# Minibinder changes against a Skermanella DUF86 domain-containing protein

The target is a DUF86 domain-containing protein from Skermanella.

Target sequence: MSPSDRLALGHIRDACGLIESFVGTLDATGFENDRRSISAVAYQMIIVGEATKRLSMVFRDQHGGINWRSIAGTLDVLVHDFQNLDVIILWRAATRHVPALGSAVAGMLEPVMPAAT

Starting binder: MTLAERLLERLYRELEATDDSESNMGLILFMFFFEVEEAFEDEEERRKLWEEGERIVAEARARRRAR

Folding the sequences together gives this model.
Amino acid sequence: MSPSDRLALGHIRDACGLIESFVGTLDATGFENDRRSISAVAYQMIIVGEATKRLSMVFRDQHGGINWRSIAGTLDVLVHDFQNLDVIILWRAATRHVPALGSAVAGMLEPVMPAAT
Amino acid sequence: MTLAERLLERLYRELEATDDSESNMGLILFMFFFEVEEAFEDEEERRKLWEEGERIVAEARARRRAR
């Protein structure tokens, strides 16, 4: 794993952690009514996409169990079309799938086997 | 119905239920990609389904432009 791959993974992990923190205990209705949390989560989703672009092709090939292309490409759209975003869809992505991504990336950064094995 | 067919059917239903915005379709596809990853360990089966999901979203986008 190159130093630049490690740096990009750290950015992804940190962004995922911030998303989890910003969502906190909000349910869908609470999130929908919290414009600060909506903006913060959307921004961090964009950060995840941008950081993913910096992962090397060698790294992505070695970790083909995650669709790195989809993370970069699908989240990149938020930069250009945020005005039409359905915040309930954003909340679902943030609560359902972001924690799993953050956990996987944290495992890749550890010097020993992930504790979850 | 297979698990793959159930995931693809869910993708169709979610696209039908949302507006045609790029952000919404993009996030729906993002979630679909992770659902495939969680459901299947075989990378070839994952890639096939990922590609099919991309095709489904592309068709939905094309239908929107035709309106």

All structures and binding outcomes described here are computed predictions, not measurements.

## E22P + E37V

With E22P + E37V, both in binder helix 2, predicted affinity rises. E22 packs against target D81 and hydrogen-bonds to it through the backbone; P22 gives up that bond but adds packing on target V77. Position 37 stays at the fringe, near target G65. Removing an acid beside D81 may ease repulsion, though neither change is tested alone. This candidate becomes the incumbent.

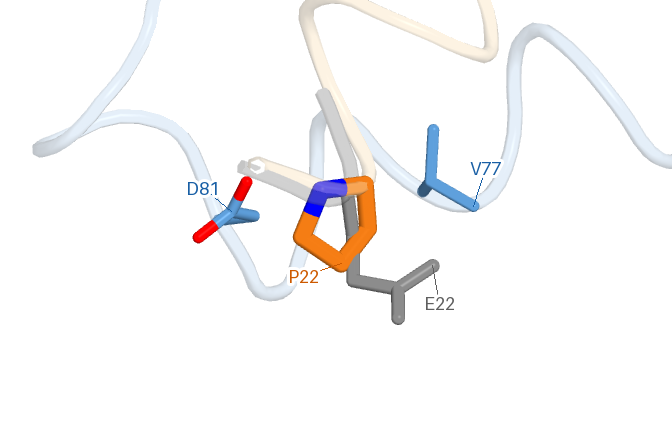
E22P beside target V77 and D81, with the old side chain gray, the new one orange and target residues blue. Here and below, any dashes link polar atoms that lie close in one sampled model; the text goes by what most predictions agree on, which may be fewer bonds.

## L27F + F33Y

L27F + F33Y is expected to hurt badly. In helix 2, F27 keeps leucine's contacts with target L78, L85, I89 and L90 and also reaches L75 and A93. Y33 stays on target S70 but trades T74 for N67, and binder F30 loses target V98. The larger side chains may unseat the helix despite the wider reach of F27. The incumbent stays.

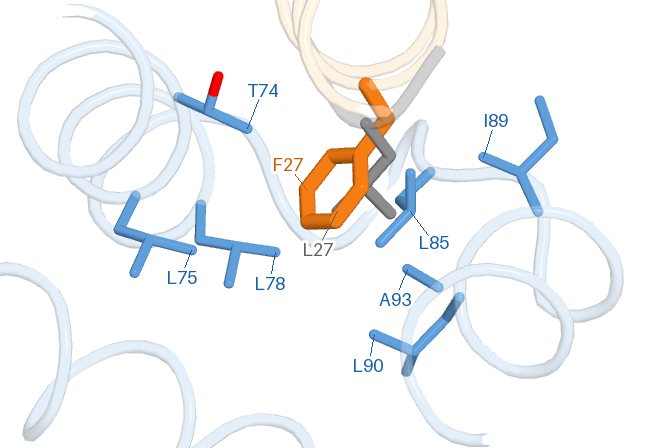
L27F among target L75, L78, L85, I89, L90 and A93.

## E35D

Predicted affinity rises with E35D. In helix 2, glutamate merely rests against target H97, whereas aspartate hydrogen-bonds to it, and binder M31 gains a backbone hydrogen bond to the same histidine. The shorter side chain probably places its polar end better. D35 is carried forward.

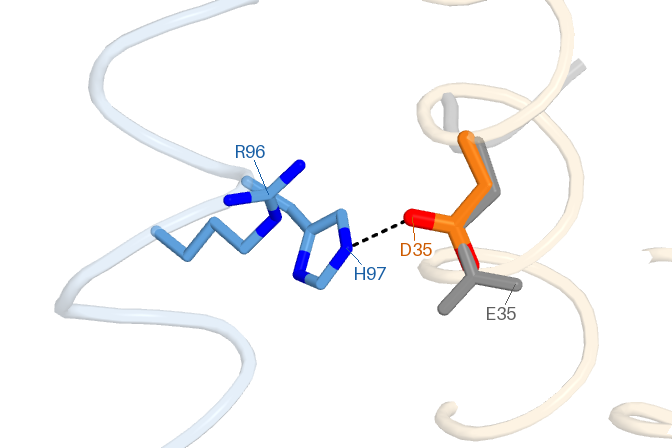
E35D next to target R96 and H97.

## F34E

F34E sends predicted affinity sharply down. Phenylalanine, in helix 2, covers target I66, I71, H97 and L101; glutamate retains only H97. Binder L29 and F33 also lose target T74. A charge on this hydrophobic patch is probably costly, even with a new salt bridge from binder D35 to target R96. The incumbent keeps F34.

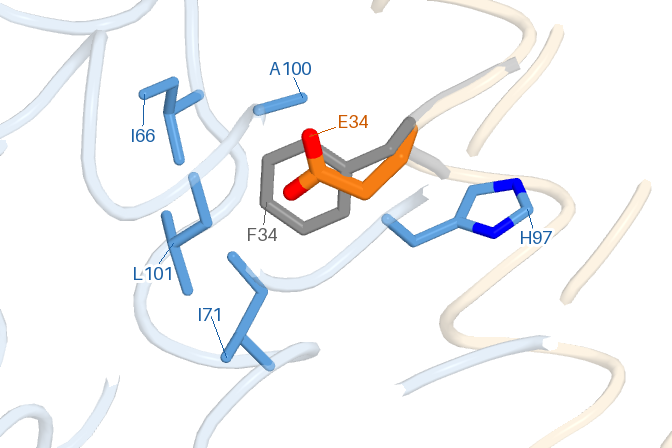
F34E facing target I66, I71, H97, A100 and L101.

## F30D + F33I + E43D

Together, F30D + F33I + E43D are expected to hurt severely, and the model cannot place the binder reliably. In the incumbent's helix 2, F30 sits among target M45, I71, L75, A93 and V98, and F33 lies on S70 and T74. Binder E43, in helix 3, hydrogen-bonds to the target G65 backbone. An acid in the hydrophobic pocket is the likeliest problem, but it is not isolated. All three are dropped.

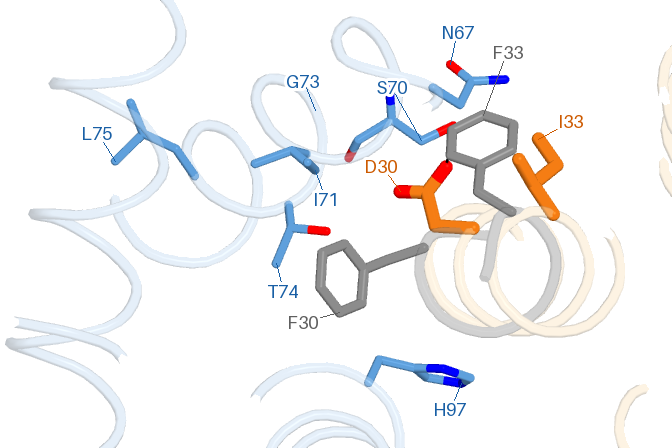
F30D and F33I near target S70, I71, T74, L75 and H97.

## I28Y

I28Y leaves predicted affinity about level. Both side chains pack from helix 2 onto target I89, and the ring finds no further partner, suggesting room to spare here. The incumbent stands.

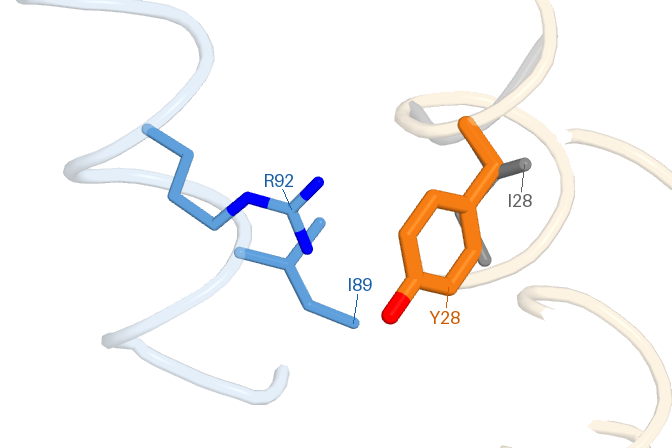
I28Y beside target I89 and R92.

## W50F

W50F is expected to help. Either ring packs from helix 3 against the target loop at G65, I66 and N67. The gains lie elsewhere: binder F30 reaches target L101, and binder F34 and E38 reach target A100, although binder E43 leaves target G64. The smaller ring may let helix 2 settle more closely. This is the new incumbent.

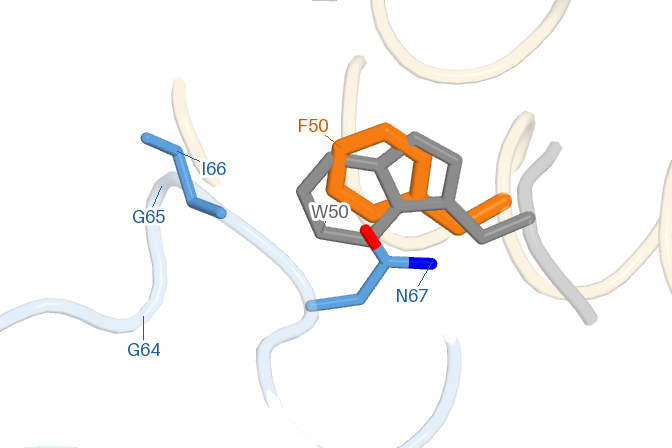
W50F against target G64, G65, I66 and N67.

## F33W + R46Q + E54D

Predicted affinity falls steeply with F33W + R46Q + E54D, and no dependable complex emerges. In the incumbent, F33 in helix 2 lies on target N67, S70 and T74, while R46 and E54 in helix 3 hydrogen-bond to the target's G65 backbone and S70, respectively. Tryptophan may crowd the surface, or the shorter polar side chains may fall short of their partners. None is kept.

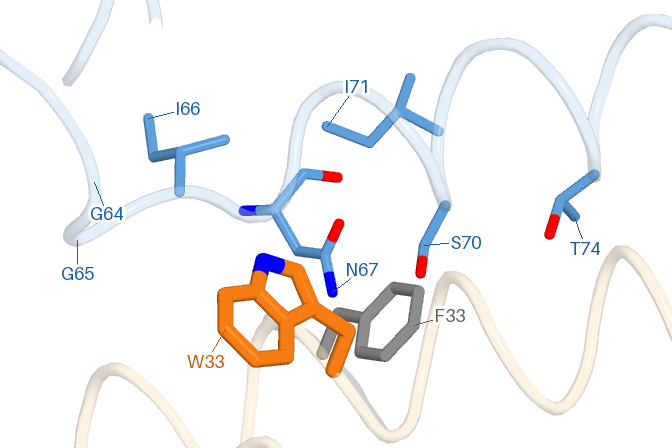
F33W near target N67, S70, I71 and T74.

## P22Y + M31V

P22Y + M31V is expected to do serious harm, leaving the binding mode uncertain. Both sit in helix 2, where P22 packs on target V77 and D81, and M31 spans target R92, A93 and H97. Short, branched valine may lack methionine's reach, and tyrosine may disturb the start of the helix; their effects cannot be separated. The incumbent remains.

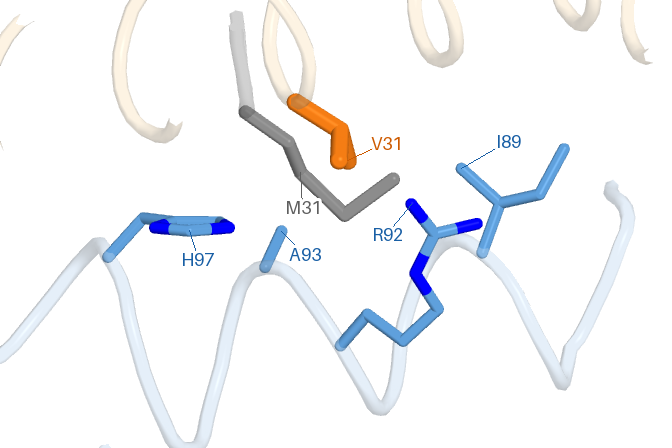
M31V facing target I89, R92, A93 and H97.

## I28L

With I28L, predicted affinity hardly moves. Leucine packs on target I89 just as isoleucine and tyrosine do, so this helix 2 position seems indifferent to shape. The incumbent retains I28.

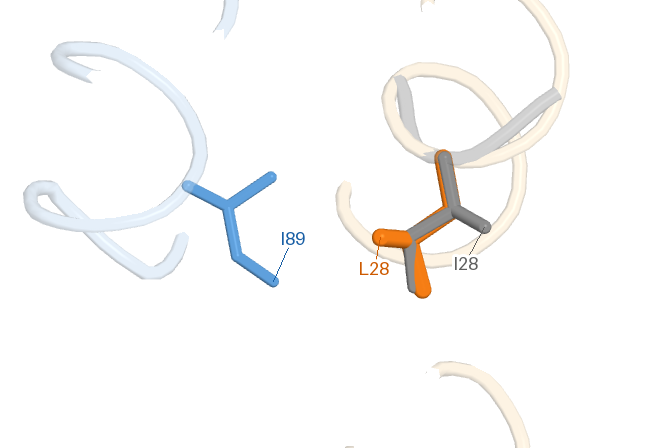
I28L next to target I89.

## L29N

L29N causes a large fall in predicted affinity. Leucine in helix 2 packs on target T74, but asparagine only grazes it, and binder F33 loses T74 too. Leucine's fit probably steadies this side of the helix, and it stays.

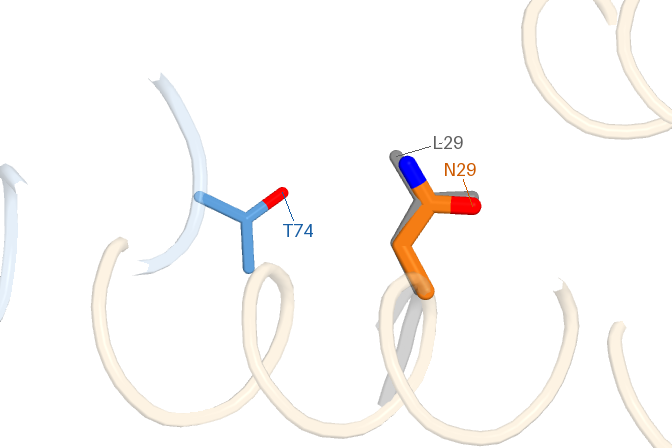
L29N beside target T74.

## T18A + I28L + F34I

Predicted affinity rises with T18A + I28L + F34I. Loop position 18 remains only marginally in touch with target I89, on which L28 still packs. In helix 2, I34 keeps target H97 and L101 but gives up I71 and A100. Binder V37 now packs on target I66, and S21 replaces N24 as the binder's hydrogen-bond partner for the target N84 backbone.

Since I28L alone makes little difference, the gain may come from the other changes or the combination. Unlike glutamate, isoleucine keeps position 34 nonpolar, which likely suits the patch. All three enter the incumbent.

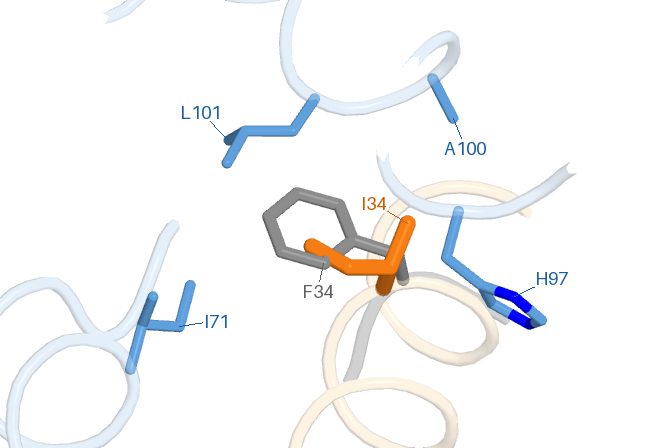
F34I among target I71, H97, A100 and L101.

## S23R

S23R is expected to hurt greatly, and the binder's placement becomes unreliable. Near the start of helix 2, serine forms side-chain and backbone hydrogen bonds with target D81 and packs against target L85. Arginine could in principle pair with aspartate, but is probably too bulky for this close fit. S23 is retained.

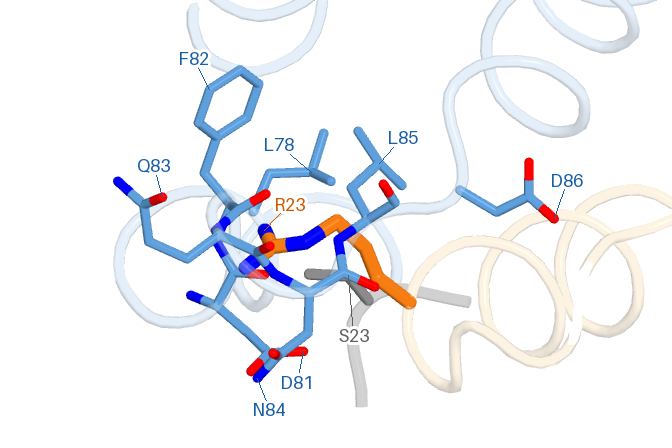
S23R laid onto the earlier design's pose, near target L78, D81, N84 and L85.

## L29F

Predicted affinity falls heavily with L29F. Where leucine packs on target T74, the ring only skims S70 and T74, and neighboring binder F30 loses target I71 and L75. Taken with L29N, this suggests that position 29 needs the right shape as well as nonpolar character. The incumbent is unchanged.

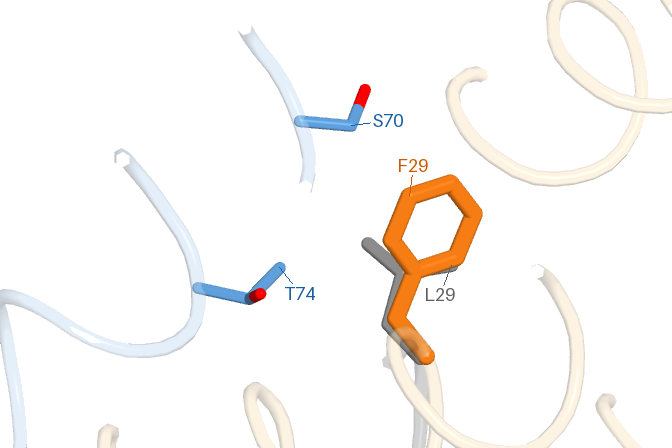
L29F near target S70 and T74.

## D35S

D35S is expected to make little difference. Serine preserves the hydrogen bond from helix 2 to target H97, suggesting that a short polar side chain matters more than negative charge. D35 stays in the incumbent.

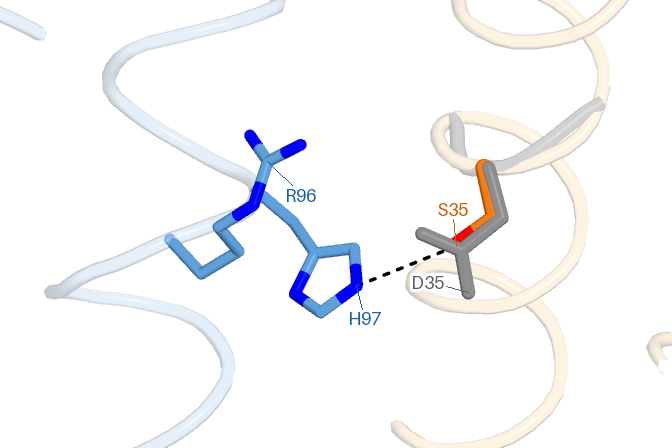
D35S beside target R96 and H97.

## E14Y + R46K + E54D

Predicted affinity falls with E14Y + R46K + E54D. In helix 1, the salt bridge from E14 to target R92 becomes a hydrogen bond from tyrosine, and binder M31 loses R92. In helix 3, K46 preserves arginine's bond to the target G65 backbone, but D54 loses the bond to target S70. The weakened contacts at R92 and S70 are both plausible causes. The candidate is set aside.

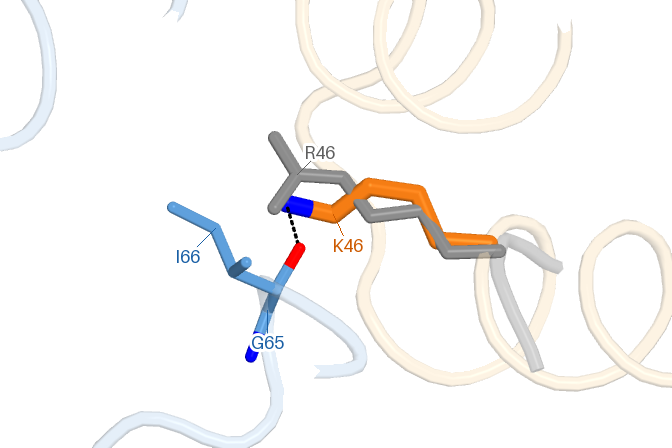
R46K next to target G65 and I66.

## E14V + E38Q + F50M

E14V + E38Q + F50M is expected to hurt substantially. Valine in helix 1 forfeits the salt bridge to target R92 and finds no stable replacement. Q38 in helix 2 and M50 in helix 3 keep their predecessors' packing on target A100 and N67, respectively, but binder F30 loses target A93 and binder F33 loses N67. The missing salt bridge may contribute, though it is never tested alone. The incumbent holds.

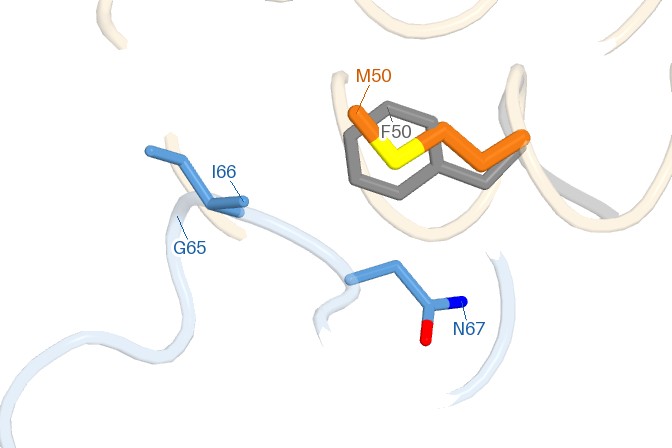
F50M against target G65, I66 and N67.

## The final design and what the target favors

The best design carries T18A + E22P + I28L + F34I + E35D + E37V + W50F. Its predicted affinity is far above that of the starting binder, and its interface is modelled with confidence.

Final binder: MTLAERLLERLYRELEAADDSPSNMGLLLFMFFIDVVEAFEDEEERRKLFEEGERIVAEARARRRAR

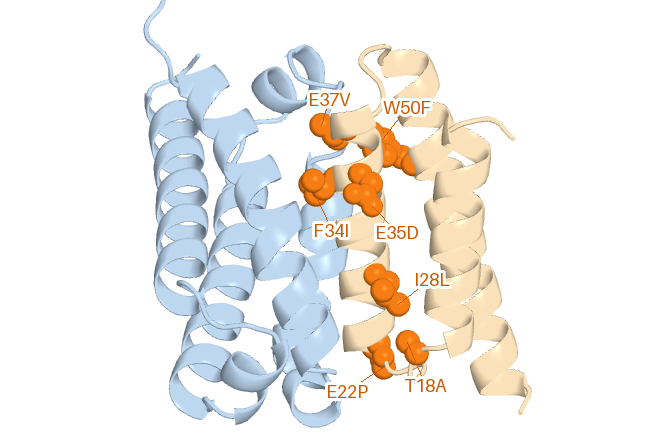
The final complex, with the target pale blue, the binder pale orange and side chains that differ from the start as orange spheres.

The predictions favor a hydrophobic face on binder helix 2. F30 fills the pocket lined by target M45, I71, L75, A93, V98 and L101, flanked by binder L27, M31 and F33. Position 29 prefers leucine against target T74, and position 34 suits isoleucine or phenylalanine against target H97 and L101. Position 28 tolerates several shapes.

Around that face, they favor a small serine at 23 for target D81 and a short hydrogen-bonding residue at 35 for target H97. Phenylalanine is preferred to tryptophan at 50, by target N67. With evidence only from combined changes, P22, V37 and the polar links from binder E14, R46 and E54 to target R92, G65 and S70 also look worth keeping.

The predictions argue against acids on the hydrophobic face, bulk at 23, and either asparagine or phenylalanine at 29. Larger side chains at 27 and 33 also warrant caution, although neither position is changed alone.